Scientist: What surface does this antibody Fv cover on the lasso peptide biosynthesis B2 protein from a Rhodanobacteraceae bacterium?

The target is: MSKFKAKWQAWRALPVSERRQLLRLLMLLPMMHASLALAGYARTRRWCERLSDRPTWQRASAQDIDAARRLTELAAIAGRHGITQASCLRQALVVSTLLRRRGLDAKLQIGVQDDGETFGAHAWVAVDGVATDVPGIEIHHHPLSR

The starting Fv is: VH: EVQLVQSGPELKKPGASVKVSCKASGYTFTDYWINWVRQAPGQGLEWMGWINTDTGKPTYADDFKGRFVFSLDTSVSTAYLQISSLKAEDTAVYYCERLPYFENWGQGTLVTVSS VL: DIQVTQSPSSLSASVGDRVTITCITSTDDGYYWNWYQQKPGKVPKLLISGIDNLEPGVPSRFSGSGSGTDFTLTISSLQPEDVATYYCLQIEINSFTFGQGTKVEIK

Backbone model:
């Protein structure tokens, strides 16, 4: 009961626009999970690219980068609290697709990261070369080498 | 050029200890973690764990919690694997490798444990 | 507790044949896979990282792909120098799991 009450209070503290975005993410992450399970990574990635392809891309403003970081944060919240927990790959696929549909050149990146405590696989989104998953602790992204 | 040079082969009796070294060159040692992998004769690769070269904090795979100890000497850019209370099943080639890109391996150190 | 099953354990094929090696994981959306080649008496050599990223200097006949829990290494046209044992590695947060290996031989 106290955990439910705390989650409800956190939900109510969000702006209405962010609550709406969070609900969308809570639906999209399970759909991405199903696509990866049934169609695999390569086909799922291609479908995401087709749904979000554009003839040209906007240059991201500082405000666009801040909005992209907030969307990434909301996707992580949805990934922790949905009907199934969502990996960073599912989060990055959804976020990159949504940002591209807004006209930003968002790219999915895969590699590894470390934060001094953990090491492992990571997937993230970069907009105009800027990673959107900028945490408050020391994290080092290592994209796949050429 | 990045290089990881390991200490030479060891022949030990059961119950002894061994310390394998892995000396790094060609890069800033504390910027890259060191991974340890073993391969018993005729067997596959087995992950043992890694050590954060910046903090010295090790992480061990479940099967290697106990007799296996990772350590560092950053003054000579060297990582160490120490195995205590050696058993015959510890006979293997032990590799160090540099994270995060998994492409730079030491040449391996054969540790043979026989009575 | 991540489990990786690599198959086949060995295979024999002719020069020019297409060879496929498969790793199956117990995780439902693994996405960071390495493939290694190890020749007798040599250290492992990284061929493929991150499912399908071909490492520099690796011949283009090598490729990686993945679908759900199944991940494959393909050699499109087997060459004599490809005789080796091949290993997959799944990388997750604080978890490195090798497949058991596949010995590839020429008939």
């Amino acid at each position: 009961m106290s955990k439910f009450k705390a989650k409800w209070q956190a939900w109510r503290a969000l702006p209405v626009s962010e609550r709406r975005q969070l609900l969308r993410l809570l639906m999209l992450l399970p759909m991405m999970h199903a696509s990866l399970a049934l169609a695999g990574y390569a086909r799922t990635r291609r479908w995401c690219e087709r749904l979000s392809d554009r003839p040209t891309w906007q240059r991201a403003s500082a405000q666009d980068i801040d909005a992209a970081r907030r969307l990434t944060e909301l996707a992580a919240i949805a990934g922790r609290h949905g009907i199934t927990q969502a990996s960073c790959l599912r989060q990055a696929l959804v976020v990159s697709t949504l940002l591209r549909r807004r006209g930003l050149d968002a790219k999915l990146q895969i590699g590894v990261q470390d934060d001094g405590e953990t090491f492992g696989a990571h997937a993230w989104v970069a907009v105009d070369g800027v990673a959107t998953d900028v945490p408050g602790i020391e994290i080092h992204h290592h994209p796949l080498s050429r | 050029e990045v290089q990881l040079v390991q200490s030479g082969p060891e022949l030990k009796k059961p119950g002894a200890s061994v310390k394998v070294s892995c000396k790094a060159s060609g890069y800033t040692f504390t910027d890259y973690w060191i991974n340890w992998v073993r391969q018993a004769p005729g067997q596959g690769l087995e992950w043992m764990g890694w050590i954060n070269t910046d903090t010295g904090k090790p992480t061990y795979a479940d099967d290697f919690k106990g007799r296996f100890v990772f350590s560092l000497d950053t003054s000579v850019s060297t990582a160490y694997l120490q195995i205590s209370s050696l058993k015959a099943e510890d006979t293997a080639v032990y590799y160090c490798e540099r994270l995060p890109y998994f492409e730079n391996w030491g040449q391996g150190t054969l540790v043979t444990v026989s009575s | 507790d991540i489990q990786v099953t690599q198959s086949p354990s060995s295979l024999s094929a002719s020069v020019g044949d297409r060879v496929t090696i498969t790793c199956i994981t117990s995780t439902d959306d693994g996405y960071y896979w390495n493939w290694y080649q190890q020749k007798p008496g040599k250290v492992p050599k990284l061929l493929i990282s991150g499912i399908d990223n071909l490492e520099p200097g690796v011949p283009s006949r090598f490729s990686g792909s993945g679908s759900g829990t199944d991940f494959t290494l393909t050699i499109s046209s087997l060459q004599p120098e490809d005789v080796a044992t091949y290993y997959c590695l799944q990388i997750e947060i604080n978890s490195f799991t090798f497949g058991q290996g596949t010995k590839v031989e020429i008939k």

Colleague: It covers a largely hydrophobic patch of strands and loops, with neighbouring helices. All structures and outcomes here are computed, not measured. HC and LC mark the binder's heavy and light chains, and other residues are the target's. Numbering runs sequentially along each chain.

Scientist: The first step is HC Y101->F, in CDR-H3, where tyrosine rests against target H142. What's the verdict?

Colleague: Unfavourable, with weaker predicted binding, so the start remains our baseline, the best design so far. Phenylalanine still meets H142. The hydroxyl may suit this polar neighbour, but the contacts don't explain the loss.

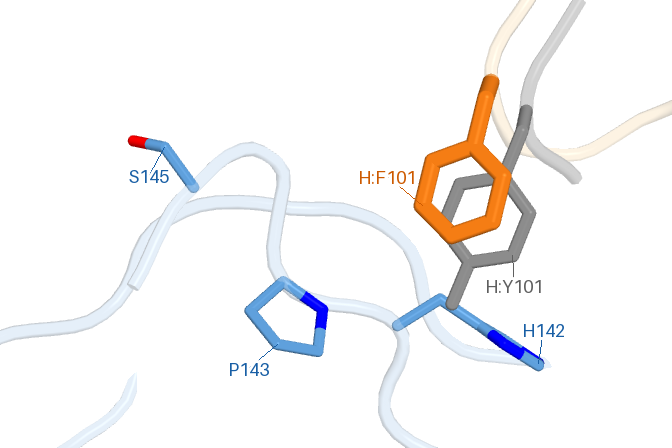
HC Y101->F near target H142, P143 and S145, with the old side chain gray, the new one orange and target residues blue. Only one of the repeated predictions is pictured each time, with dashes for its possible hydrogen bonds; the discussion ignores those that don't recur across predictions.

Scientist: Take LC Y31->F, Y32->K and E92->M. In CDR-L1, Y31 fills a pocket of target C88, L89, I110 and A121 to A123, hydrogen-bonding to its backbone. LC Y32 covers target I110 to V112, A121 and L144, while LC E92 grazes F119 to A121. Does the variant bind more or less avidly?

Colleague: Far less avidly, by prediction, and it has no reliable placement. Lysine probably suits that hydrophobic surface poorly, though these edits can't be separated.

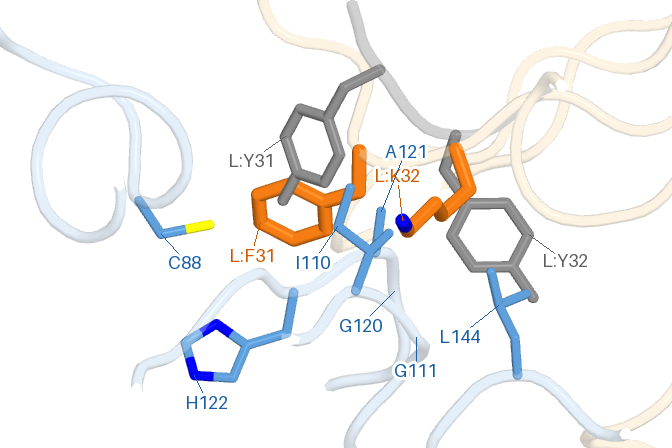
LC Y31->F and Y32->K, overlaid on the baseline pose, near target C88, I110, A121 and L144.

Scientist: Does LC Y31->T alone, in that same pocket, tighten or loosen the modelled complex?

Colleague: It loosens it greatly, again leaving the pose uncertain. Threonine has a hydroxyl but is probably too short to fill the ring's space.

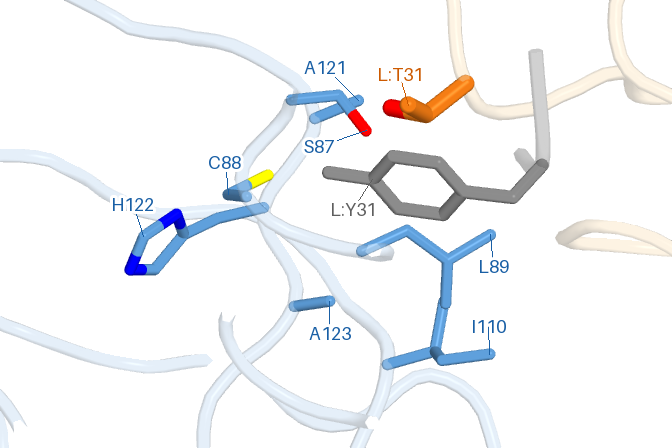
LC Y31->T near target C88, L89, I110 and H122.

Scientist: LC N53, in CDR-L2, just brushes target L144. Would N53->F be expected to raise or lower binding?

Colleague: Raise it, most likely, and this becomes the baseline. Phenylalanine lies against target L144 and S145, plausibly burying nonpolar surface that asparagine leaves uncovered.

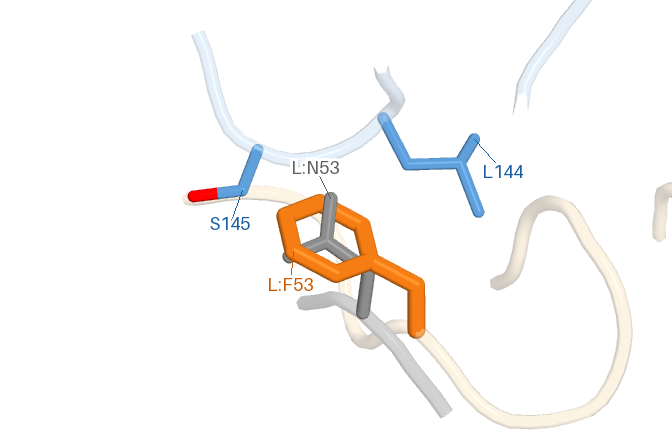
LC N53->F beside target L144 and S145.

Scientist: HC P100, in CDR-H3, sits against target F119 and H142. What's the verdict on P100->S?

Colleague: Unfavourable, with much weaker predicted binding. Serine holds no lasting contact, and LC S67 leaves target G40, although HC Y32 picks up H142. Proline's compact ring may supply both fit and loop shape.

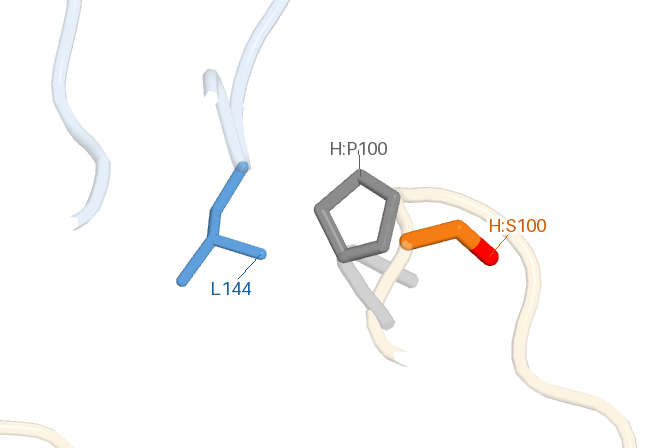
HC P100->S near target L144, with the baseline binder overlaid on the variant's pose.

Scientist: LC N94, in CDR-L3, touches target T118 and hydrogen-bonds to the F119 backbone through both its backbone and side chain. Is N94->M more or less avid?

Colleague: Less avid, in the model. Methionine keeps the T118 contact and the bond between backbones, but cannot replace the amide's hydrogen bond, a likely cause. LC S67 also loses target G40.

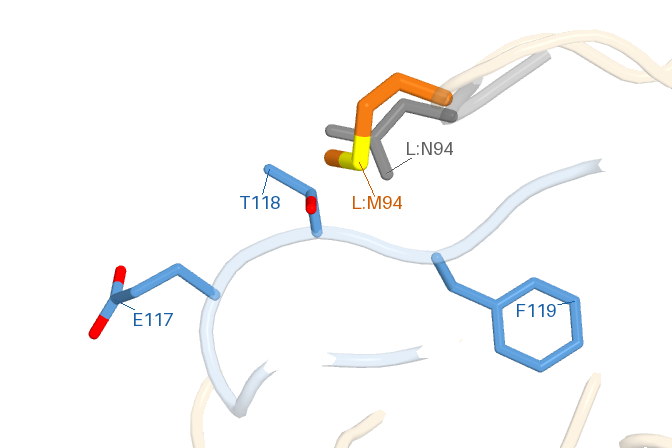
LC N94->M beside target E117, T118 and F119.

Scientist: Now HC L99->M with LC D29->I and I93->L. HC L99 touches target F119, and LC I93 touches G120. LC D29 hydrogen-bonds to target S87 and forms a salt bridge with R90. Does the modelled complex tighten or loosen?

Colleague: It loosens greatly. Methionine retains F119, but LC I29 only skims target H33 and L89, LC L93 makes glancing contacts, and LC S67 loses G40. Losing aspartate's polar partners may matter, though no edit is isolated.

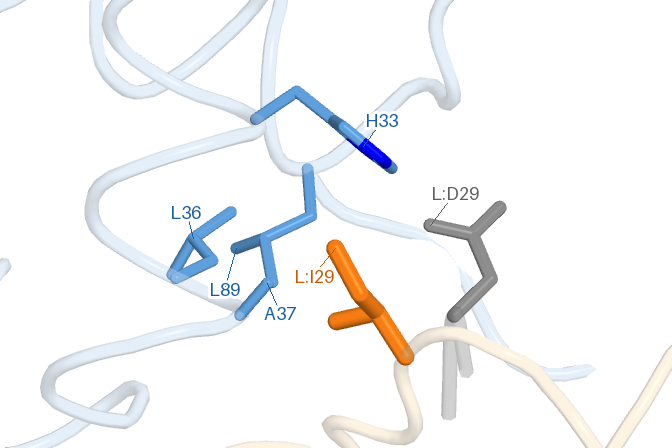
LC D29->I near target H33, L36, A37 and L89, with the baseline binder overlaid on the variant's pose.

Scientist: Back at the proline against target F119 and H142, would HC P100->L raise or lower expected binding?

Colleague: Lower it sharply, most likely. Leucine reaches target V112, F119 and H142, but HC Y101 loses H142. Since serine also fares badly, I infer that proline's shape matters beyond its hydrophobicity.

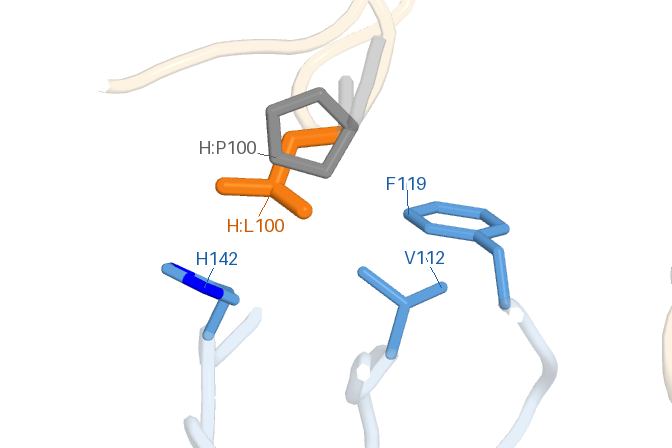
HC P100->L near target V112, F119 and H142.

Scientist: Consider HC Y101->F and F102->L with LC Y32->L. In this baseline, HC Y101 touches target H142 and R146 and hydrogen-bonds to the P143 backbone. HC F102 meets V112 and F119, and LC Y32 covers I110 to V112, A121 and L144. Your verdict?

Colleague: Unfavourable, with far weaker computed binding. HC F101 lies along target H142 to L144 without the hydrogen bond, and HC L102 has no stable contact. LC L32 keeps only A121 and L144, while LC I91 loses G120. Several losses probably add up.

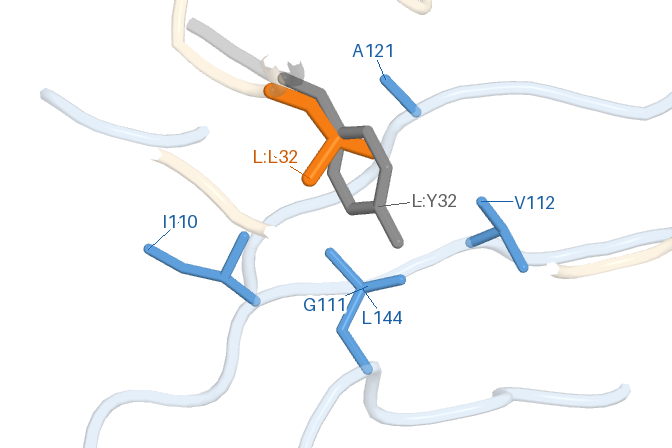
LC Y32->L near target I110, G111, V112, A121 and L144.

Scientist: LC G50 grazes target L144, LC I91 covers G120 and A121, and LC F96 touches F119. With G50->T, I91->S and F96->L, is binding more or less avid?

Colleague: Far less avid, by prediction, with no dependable pose. Shrinking two hydrophobic side chains could weaken packing, and threonine could crowd glycine's space, but both ideas are conjecture.

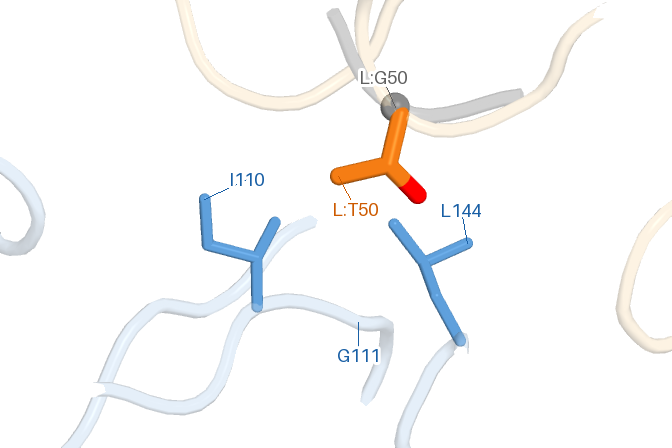
LC G50->T, overlaid on the baseline pose, near target I110, G111 and L144.

Scientist: Next come HC W33->R with LC Y31->W and Y32->L. HC W33, in CDR-H1, lies on target D114, G116, T118 and F119. LC Y31 occupies its pocket, bonded to the A121 to A123 backbone, and LC Y32 covers the adjacent patch. Is the modelled complex tighter or looser?

Colleague: Tighter, and all three join the baseline. HC R33 forms a salt bridge with target D114, hydrogen-bonds to the G116 backbone and keeps F119. LC W31 fills the pocket without tyrosine's hydrogen bonds, while LC L32 touches G111, A121 and L144.

Elsewhere, HC Y101 bonds to target H142, LC S49 bonds to the L144 backbone, and HC F102 trades F119 for L144. LC F53 loses L144, and LC S67 loses G40. Charge pairing and a larger ring plausibly help, but no single edit can take the credit.

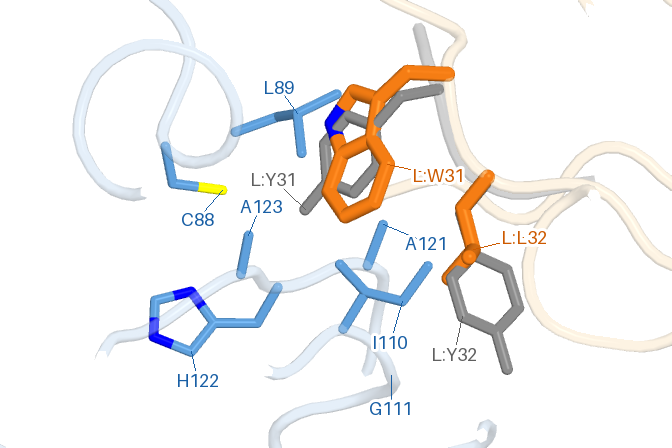
LC Y31->W and Y32->L near target C88, L89, I110, G111 and A121 to A123.

Scientist: With HC F102 now against target L144, would F102->V be expected to raise or lower binding?

Colleague: Lower it, most likely. Valine makes no persistent contact. HC Y101 loses its H142 bond, LC L32 loses G111, and LC I51 loses I110. The ring's reach may also support its neighbours.

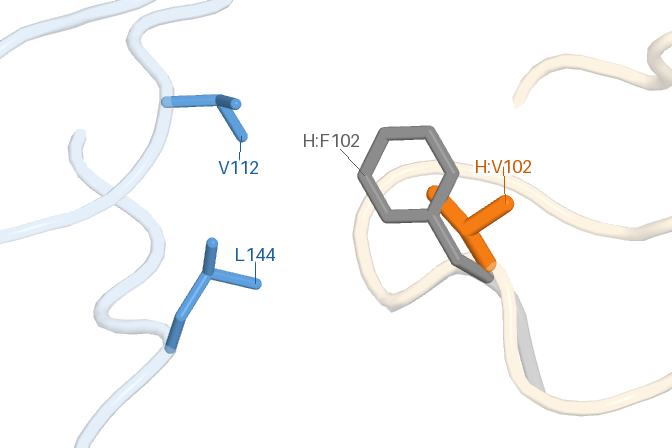
HC F102->V near target V112 and L144.

Scientist: LC E55 forms a salt bridge with target R146, LC E92 skims F119 to A121, and LC I93 rests on G120. What's the verdict on E55->Q, E92->L and I93->V?

Colleague: Favourable: predicted binding improves, and all three carry forward. LC L92 gains a backbone-to-backbone hydrogen bond with target A121. Yet LC Q55 loses the salt bridge, LC V93 only brushes T118 to A121, and LC L32 leaves L144. Better seating of CDR-L3 may outweigh those losses, though the responsible edit is unknown.

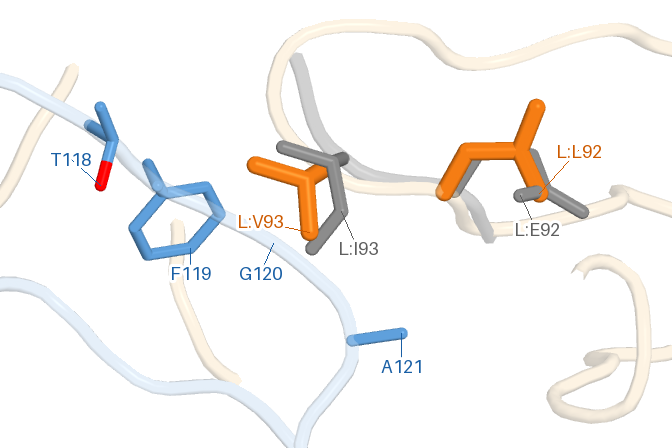
LC I93->V and E92->L beside target T118 to A121.

Scientist: LC W31 fills the pocket, LC L32 touches target I110, G111 and A121, and LC V93 brushes T118 to A121. Do W31->F, L32->I and V93->I make binding more or less avid?

Colleague: Less avid, in the model. LC F31 stays in the pocket but loses target A121, while both isoleucines keep their predecessors' contacts. LC G68 loses its backbone bond with target L36. The smaller ring may fit less fully, though it isn't tested alone.

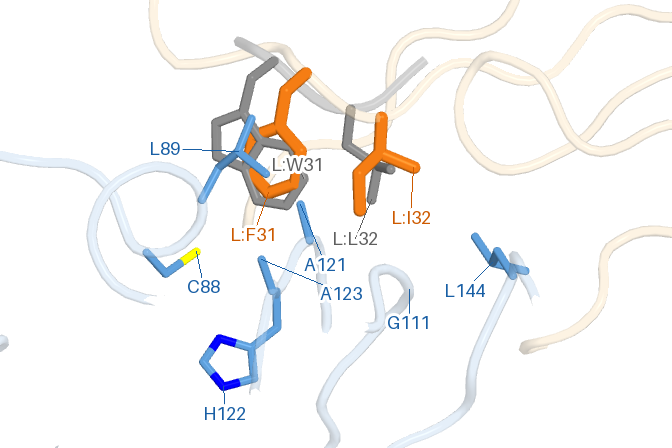
LC W31->F and L32->I near target C88, L89, G111, A121 and H122.

Scientist: Which design is best overall?

Colleague: The one carrying HC W33->R and LC Y31->W, Y32->L, N53->F, E55->Q, E92->L and I93->V. Its predicted binding is far better than the start's, with a confidently modelled interface.

Its sequence is: VH: EVQLVQSGPELKKPGASVKVSCKASGYTFTDYRINWVRQAPGQGLEWMGWINTDTGKPTYADDFKGRFVFSLDTSVSTAYLQISSLKAEDTAVYYCERLPYFENWGQGTLVTVSS VL: DIQVTQSPSSLSASVGDRVTITCITSTDDGWLWNWYQQKPGKVPKLLISGIDFLQPGVPSRFSGSGSGTDFTLTISSLQPEDVATYYCLQILVNSFTFGQGTKVEIK

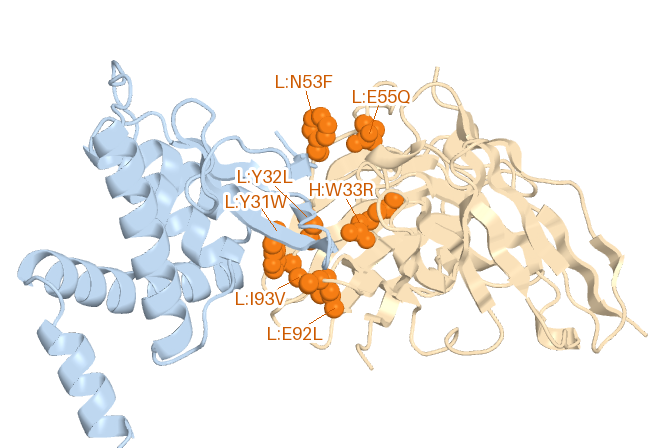
The final complex, with the target pale blue, the binder pale orange and side chains that differ from the start as orange spheres.

Scientist: So what does this target want from a binder?

Colleague: The predictions favour a large aromatic at LC 31 for the pocket by target L89 and I110, and phenylalanines at LC 53 and HC 102 along L144 to R146. They favour proline at HC 100, tyrosine at HC 101 and asparagine at LC 94, whose amide bonds to the F119 backbone. HC W50, HC L99 and LC F96 give target F119 its hydrophobic surroundings.

Support for arginine at HC 33, facing target D114, and for leucines at LC 32 and 92 comes only from combined edits. Avoid replacing the proline, swapping the rings at LC 31 or HC 102 for small side chains, or removing the polar groups at HC 101 and LC 94.